Biochemist: How does a binder hold a surface that mixes exposed strand backbone and hydrophobic side chains with long, flexible lysines? That is the problem at this site on a bacterial Rieske 2Fe-2S domain-containing protein.

The target sequence is: MGKSRENKRKPPREGRTITVGRAESVPVGRGATVKMKDGSEIALFNVGGQFHAIENFCPHKGYPIADSRLYGNIVECEHHGWRFDVRNGECYTKAGCSLERFDVAIEDGWIRITI

The starting nanobody is: QVQLVESGGGLVQAGGSLKVSCAASGRTFSDLAMAWFRQAPGKEREFVSGIDWDGDTYYADSVKGRFTISRDNTKNTVSLQMDSLKPEDTAVYYCAARPPPYLSGYSAGGYDYWGQGTQVTVSS

Predicted complex (target, then binder):
């Protein structure tokens, strides 16, 4: 993966909550990309009606994971099969390669993420 | 704020091509997600195509492979090239915009700014 994906890593921590869209825009069993003004990204997943958010940057080669196959709580990067638990960012494929997790809340049908 | 003005609509025969354009003014175009929606008489407005500020593109299944969205940040325009047009593509086409942060690709209800629309009519 090239250097073009480096600016799409996670947003810096600021201790604030952002509103990113409607919960119904992400069907159960699917993911979506949150695009930030600074070019960073967050991967958002709807697992059984519960939303989880992690980095949208597979540490292997920087591929996005938000649109990858989701099997229960496990997302599998489609390029090289790296697997992550979307609830906490844990990498099941290689130790030390876990992704940061972000708190997500649904308020009046709106998706709120704390960054 | 942002003002959006569509142009390029018209009458075209089935199988033909048409390009619609949207000019944006008022704020920096380069940080906006842009989209095209359409509405036929008696139907709900539907998403057609979108392009993020960084150039990622998205298409409704009904137009994928036939329509191409593009943006020109130097001219503050977004365009939709429509090829292989069918009578069911007949609609008023609307340009829409939203600033980040946003969910990529999908939300019809998340756009803050809308144009007045341009009519596209495809005859058999």
């Amino acid at each position: 993966m090239g250097k073009s994906r480096e600016n799409k890593r996670k947003p810096p921590r600021e201790g604030r909550t952002i509103t990113v869209g409607r919960a119904e825009s992400v069907p159960v069993g699917r993911g979506a990309t949150v695009k930030m003004k600074d070019g960073s990204e967050i991967a958002l997943f709807n697992v059984g009606g519960q939303f989880h958010a992690i980095e949208n940057f597979c540490p292997h080669k920087g591929y996005p994971i938000a649109d990858s196959r989701l099997y229960g709580n496990i997302v599998e990067c489609e390029h090289h099969g790296w697997r992550f638990d979307v609830r906490n960012g844990e990498c099941y494929t290689k130790a030390g390669c876990s992704l940061e997790r972000f708190d997500v809340a649904i308020e009046d049908g709106w998706i709120r993420i704390t960054i | 704020q942002v003002q959006l003005v569509e142009s390029g609509g018209g009458l075209v025969q089935a199988g033909g091509s048409l390009k619609v354009s949207c000019a944006a003014s008022g704020r920096t175009f380069s940080d906006l997600a842009m989209a095209w929606f359409r509405q036929a008489p008696g139907k709900e407005r539907e998403f057609v195509s979108g392009i993020d500020w960084d150039g990622d593109t998205y298409y409704a299944d009904s137009v994928k492979g036939r329509f191409t969205i593009s943006r020109d940040n130097t001219k503050n325009t977004v365009s939709l090239q429509m090829d292989s047009l069918k009578p069911e593509d007949t609609a008023v086409y609307y340009c829409a915009a939203r600033p980040p942060p946003y969910l990529s690709g999908y939300s019809a209800g998340g756009y803050d700014y809308w144009g007045q629309g341009t009519q596209v009519t495809v005859s058999s």

Structural biologist: Every structure and binding outcome here is computed, not measured. Numbering is sequential along each chain, with no antibody scheme. Initially, binder Y102, L103 and S104 in CDR3 form backbone hydrogen bonds with target K35, V20 and T33, respectively. Binder D52, D54 and D56 in CDR2 form salt bridges with target K35, and D31 in CDR1 pairs with target K37.

Biochemist: With that design as the incumbent, is P100→Q + Y106→Q predicted to be enhancing, neutral or detrimental?

Structural biologist: Strongly detrimental, with no reliable pose. Binder P100 rests against target K37, while Y106 only grazes target S25. Glutamines may leave CDR3 too flexible or too polar.

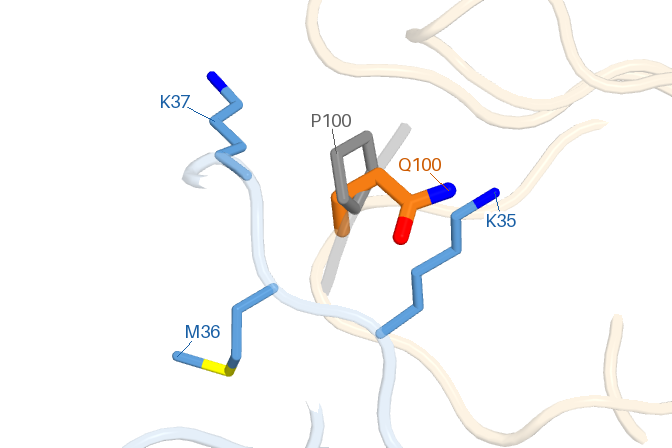
P100→Q near target K35, M36 and K37, with the old side chain gray, the new one orange and target residues blue. Dashes in these pictures mark polar contacts in a single prediction; only those that persist from model to model count as bonds in the text.

Biochemist: Would D56→V + R98→Y + Y106→F strengthen the modelled grip?

Structural biologist: No, it weakens greatly, and the placement is uncertain. Valine cannot keep the binder's D56 salt bridge to target K35. The other mutations alter marginal CDR3 contacts with target V20 and S25, and their effects cannot be separated.

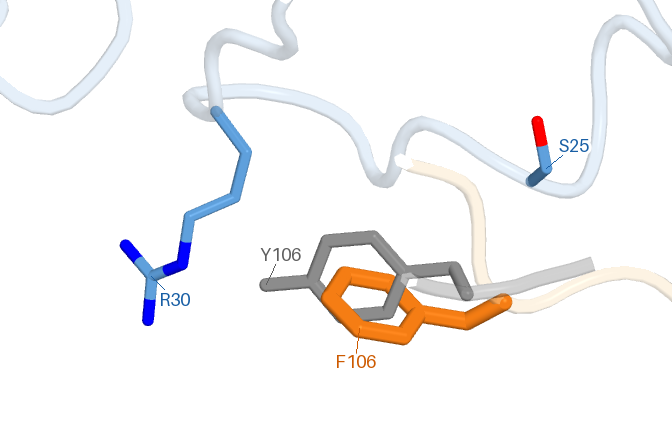
Y106→F with target S25 and R30.

Biochemist: Is predicted binding better after D52→Y + D54→Y + S104→D?

Structural biologist: Much worse, without a dependable pose. Bulky rings replace carboxylates paired with target K35, and a charge arrives where binder S104 fits against target T33. Crowding or the cost of burying that charge could contribute.

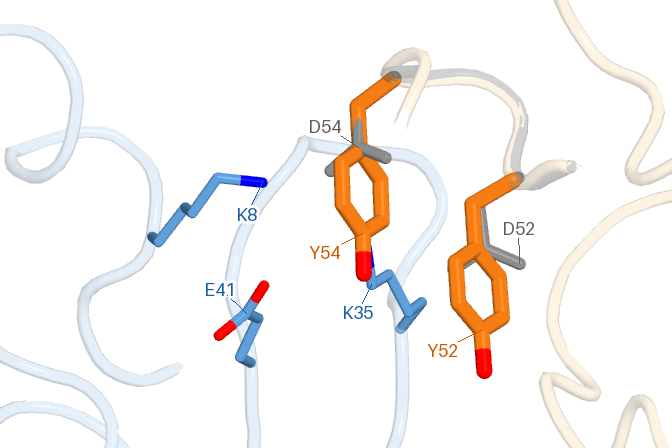
D54→Y and D52→Y laid onto the incumbent's pose, with target K8, K35 and E41.

Biochemist: How do the predictions classify W53→Y + D56→E + L103→P?

Structural biologist: Very detrimental, and the docking is unresolved. The CDR2 mutations are fairly conservative, but binder L103 packs against target V20 and G21 and bonds to the V20 backbone. Proline lacks an amide hydrogen and restricts the chain, making it a plausible suspect.

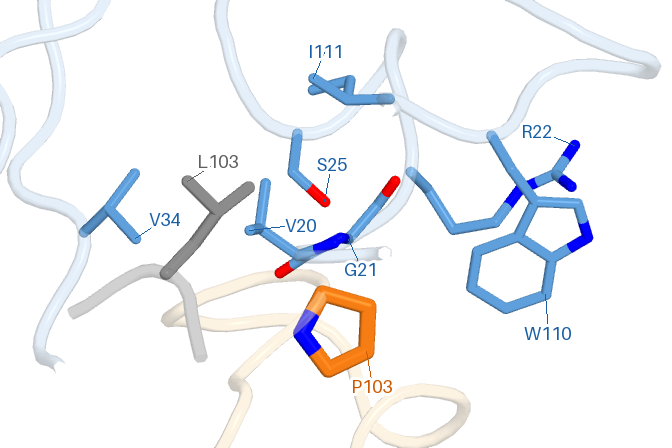
L103→P laid onto the incumbent's pose, with target residues including V20, G21 and V34.

Biochemist: Would R98→Q + A108→S tighten the predicted hold?

Structural biologist: No, it loosens, with no trustworthy pose. Binder R98 only brushes target V20 and A108 has no steady contact, so the interface offers little explanation.

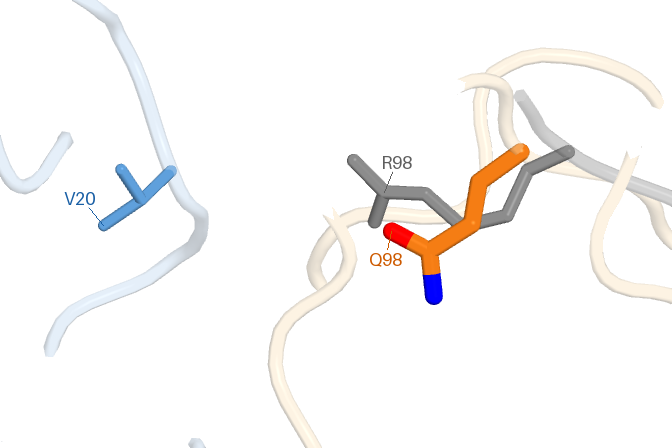
R98→Q beside target V20.

Biochemist: Is computed binding better with W53→N + P101→T?

Structural biologist: Far worse, and the binder has no settled position. Its P101 sits against target I18 and M36, a hydrophobic patch that probably suits proline's rigid ring better than threonine. The large W53 ring, lightly touching the target, disappears too.

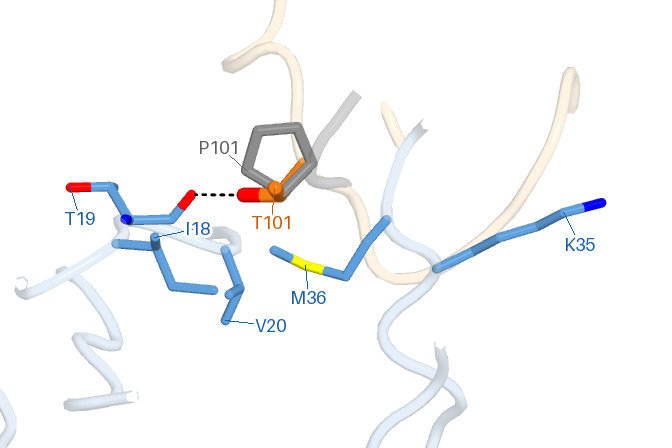
P101→T with target I18, V20 and M36.

Biochemist: Where does D52→E + A108→S fall in predicted affinity?

Structural biologist: It is detrimental, and the pose is doubtful. Glutamate keeps the charge that binder D52 offers target K35 but lengthens its reach. Both variants containing A108→S lose ground, although neither isolates it.

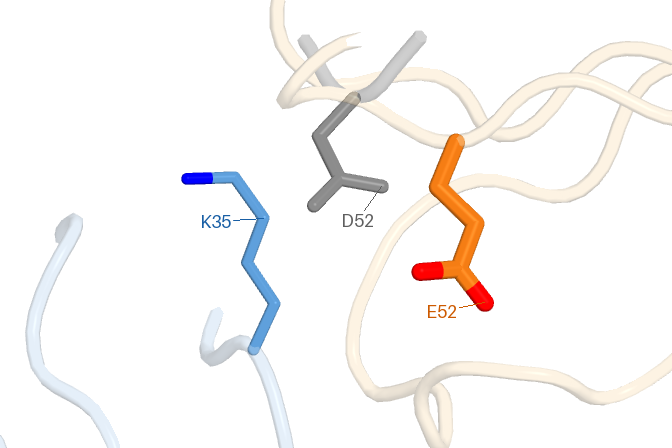
D52→E beside target K35.

Biochemist: Would D54→G + P101→V + Y102→L improve the modelled grip?

Structural biologist: No, it falls sharply, with no credible docking. The binder gives up a salt bridge and tyrosine packing at target K35, plus the proline against target I18 and M36. Keeping those CDR3 positions hydrophobic is apparently not enough in this combination.

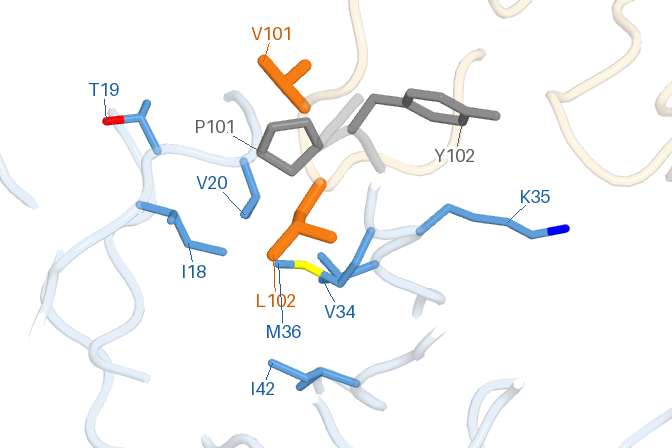
Y102→L and P101→V laid onto the incumbent's pose, with target I18, V20, K35 and M36.

Biochemist: Is binding expected to be better after D31→G + R98→D?

Structural biologist: Much worse, and no pose is convincing. Glycine removes the binder's salt bridge to target K37, while the charge reversal at the base of CDR3 may disturb that loop.

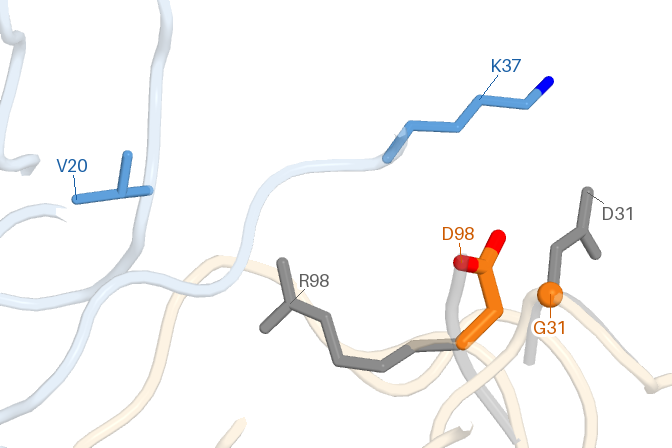
R98→D and D31→G laid onto the incumbent's pose, with target V20 and K37.

Biochemist: How do the predictions classify P100→Y + S104→V?

Structural biologist: Strongly enhancing, and this variant becomes the incumbent. Where proline packed only against target K37, binder Y100 spans K35, M36 and K37. An aromatic face can cover methionine and the hydrocarbon stems of lysines. Binder V104 keeps the backbone bond and packing with target T33, though not serine's contact with K35, and its branched shape suits an extended chain.

Elsewhere, binder S30 gains a hydrogen bond to target K37 and binder D54 meets target G39. Like-charge approaches disappear between binder R27 and target K37, and binder D54 and target E41. Broader packing plausibly helps, but the mutations share the credit.

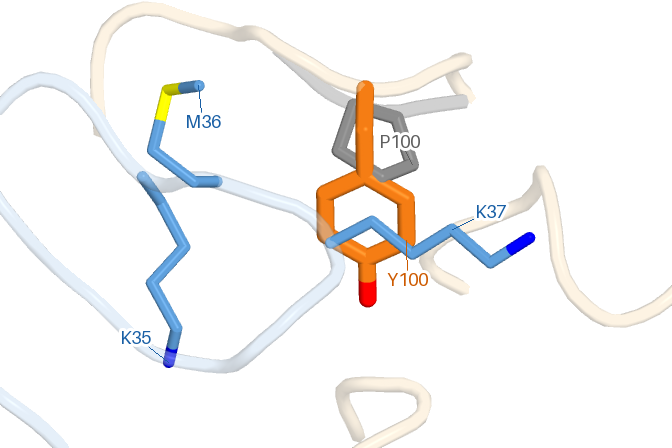
P100→Y with target K35, M36 and K37.

Biochemist: Would adding D31→W + D54→S + L103→N strengthen the predicted grip?

Structural biologist: No, it is far weaker, with no reliable pose. The binder loses the carboxylates paired with target K37, K8 and K35. Polar asparagine is also probably a poor substitute for leucine against target V20 and G21.

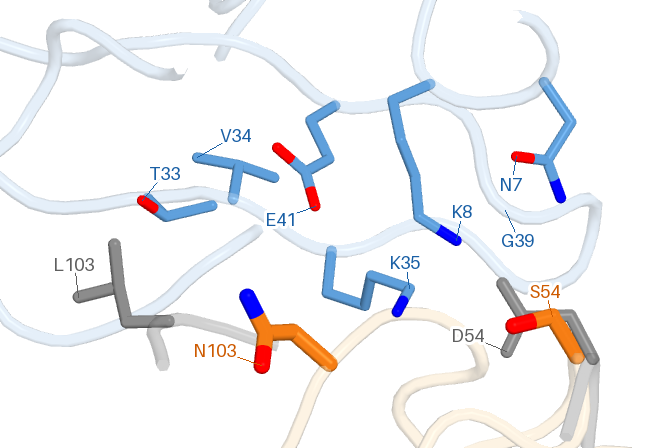
L103→N and D54→S laid onto the incumbent's pose, with target residues including K8, T33 and K35.

Biochemist: Is modelled binding better after T57→E + V104→T?

Structural biologist: It is worse. Binder T104 preserves valine's contacts with target T33 and even adds a hydrogen bond to its backbone, while E57 in CDR2 loses a faint touch on target K3. The new bond may not repay stripping water from the hydroxyl, or the glutamate may be responsible.

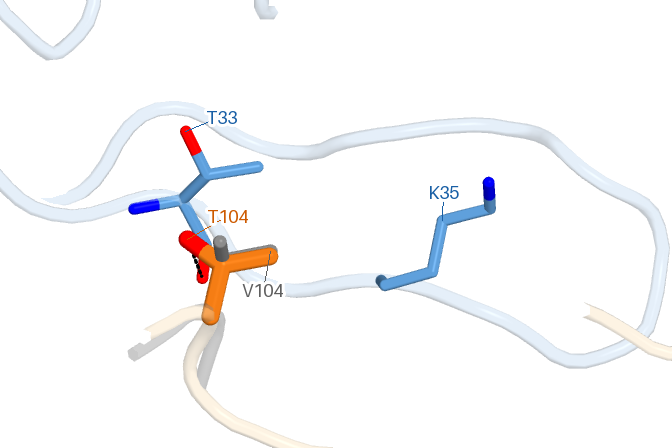
V104→T with target T33 and K35.

Biochemist: Is S30→A + D52→E + D54→V predicted to help, hurt or do nothing?

Structural biologist: It helps, giving a new incumbent. Binder A30 loses the hydrogen bond to target K37, and E52 now only skims target K35. Binder V54 exchanges salt bridges with target K8 and K35 for packing against target D38. Binder D56 also loses its bridge to K35, along with an unfavorable approach to target E41.

Exposed salt bridges often yield little in water, so a less acidic CDR2 may fit better beside the target's own acids. That is an inference about the whole set, particularly as D52→E also appeared in a losing variant.

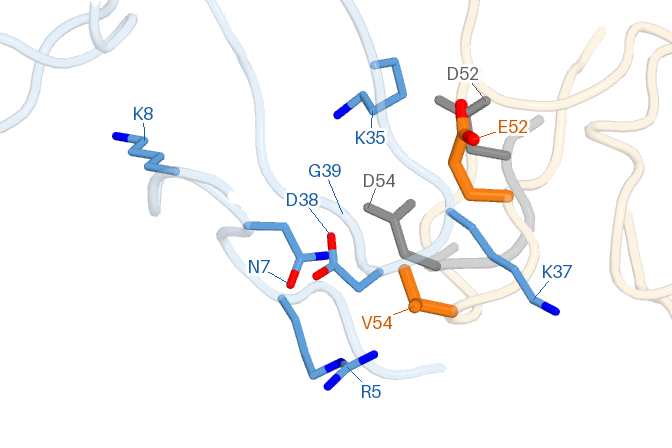
D54→V and D52→E with target K8, K35, D38 and G39.

Biochemist: Would Y58→I + Y102→I strengthen the computed grip?

Structural biologist: No, it weakens greatly and the pose shifts. Binder I102 abandons tyrosine's backbone bond and packing with target K35, bonding instead to V20 and lying against V26 and A32. Binder P101 loses target M36, and L103 loses target V20 and G21. Tyrosine may keep CDR3 aligned, although binder position 58 also loses its light contact with K35.

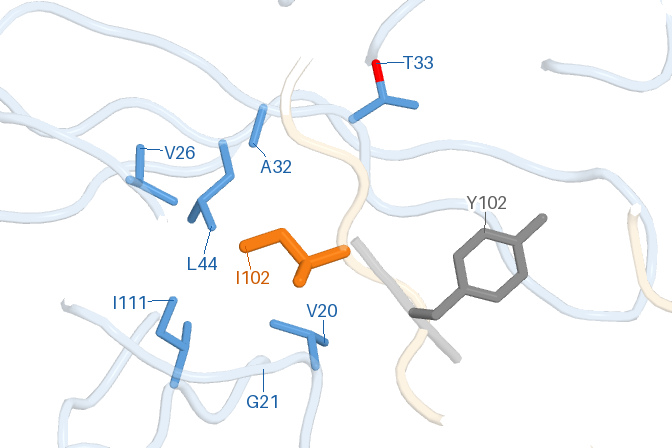
Y102→I with target V20, V26 and A32.

Biochemist: Is predicted binding better after V54→D + Y100→P?

Structural biologist: Far worse. Restoring these starting residues brings back binder D54's salt bridge to target K35, but also its proximity to target E41. Binder P100 touches target M36 and K37 without reaching K35, and binder W53 moves from target K37 to G39. New contacts from binder D56 to target K3 and binder L103 to target V26 evidently do not compensate. This supports Y100 and V54 as a pair.

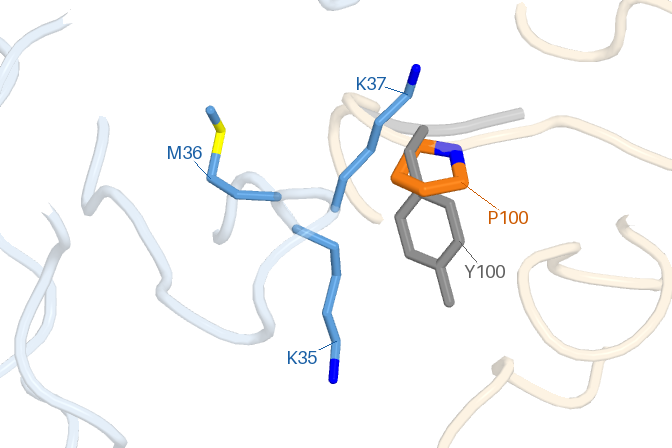
Y100→P with target K35, M36 and K37.

Biochemist: How do the predictions classify D31→W + Y102→I?

Structural biologist: Severely detrimental, with the placement unresolved. The binder sacrifices its salt bridge to target K37 and its tyrosine against target K35. Each mutation has appeared in another losing variant, but never alone.

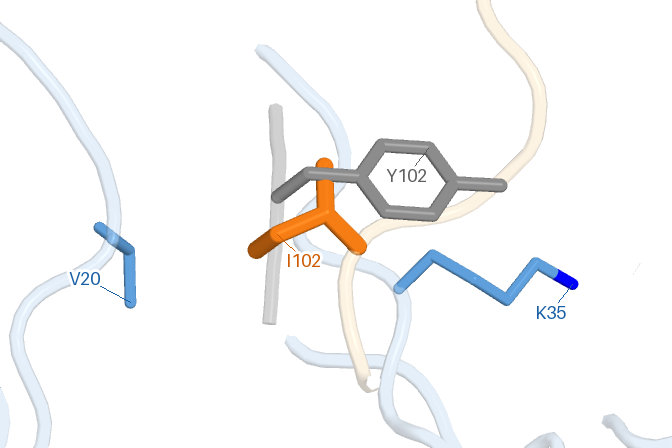
Y102→I laid onto the incumbent's pose, with target V20 and K35.

Biochemist: Would W53→E + V54→Q + L103→N tighten the modelled hold?

Structural biologist: No, it is much weaker, without a dependable pose. Polar groups replace the binder's W53 against target K37, V54 against D38, and L103 against V20 and G21. Glutamate could in principle pair with lysine, but the lost nonpolar packing probably matters more.

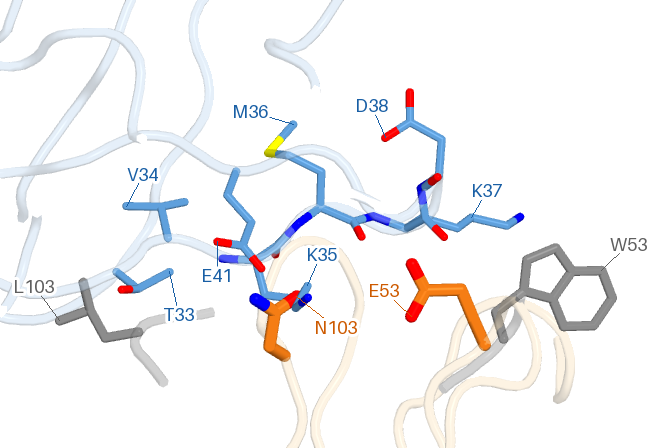
L103→N and W53→E laid onto the incumbent's pose, with target residues including K35, K37 and D38.

Biochemist: Is binding expected to be better after D56→N + P101→A?

Structural biologist: Much worse, and the docking is uncertain. Binder D56 now only grazes target K3 and N7, whereas P101 nestles against target I18, V20 and M36. Alanine's smaller size and greater freedom are the likelier cause, consistent with the losses in the other variants replacing this proline.

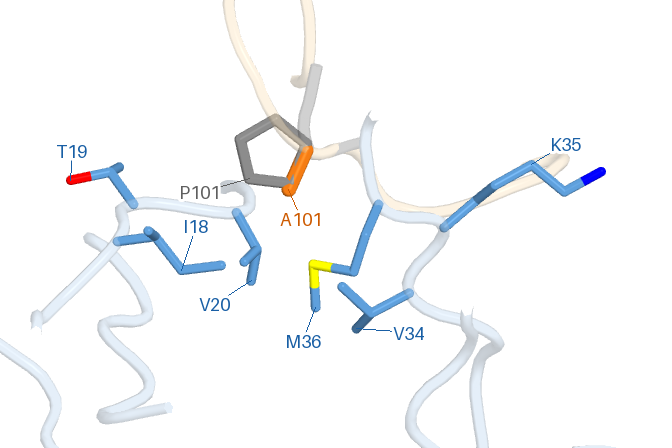
P101→A with target I18, V20 and M36.

Biochemist: Which design comes out best overall?

Structural biologist: The incumbent carrying S30→A + D52→E + D54→V + P100→Y + S104→V. It is predicted to bind far better than the start, with a confidently modelled interface.

Its sequence is: QVQLVESGGGLVQAGGSLKVSCAASGRTFADLAMAWFRQAPGKEREFVSGIEWVGDTYYADSVKGRFTISRDNTKNTVSLQMDSLKPEDTAVYYCAARPYPYLVGYSAGGYDYWGQGTQVTVSS

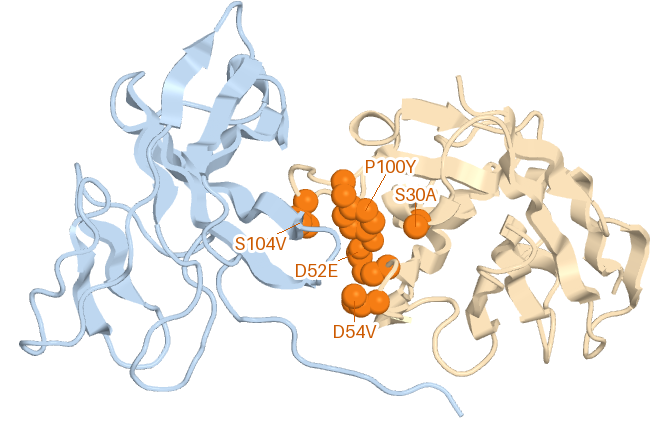
The final complex, with the target pale blue, the binder pale orange and side chains differing from the start as orange spheres.

Biochemist: What does this target want from a binder?

Structural biologist: The predictions favor a CDR3 that combines backbone pairing with close packing. Binder position 100 wants a broad aromatic across target K35, M36 and K37, and 101 a rigid proline against I18, V20 and M36. Binder Y102 and V104 supply backbone bonds and packing at target K35 and T33, respectively, while hydrophobic L103 covers target V20 and G21. Around that core, the models favor the binder's acidic D31 and aromatic W53 at target K37, and a compact nonpolar V54 beside target D38.

They argue against replacing P101 or Y102, making positions 103 and 104 polar, or pursuing CDR2 salt bridges at the expense of packing. Since every variant combines mutations, these preferences are firmer as a pattern than at any single position.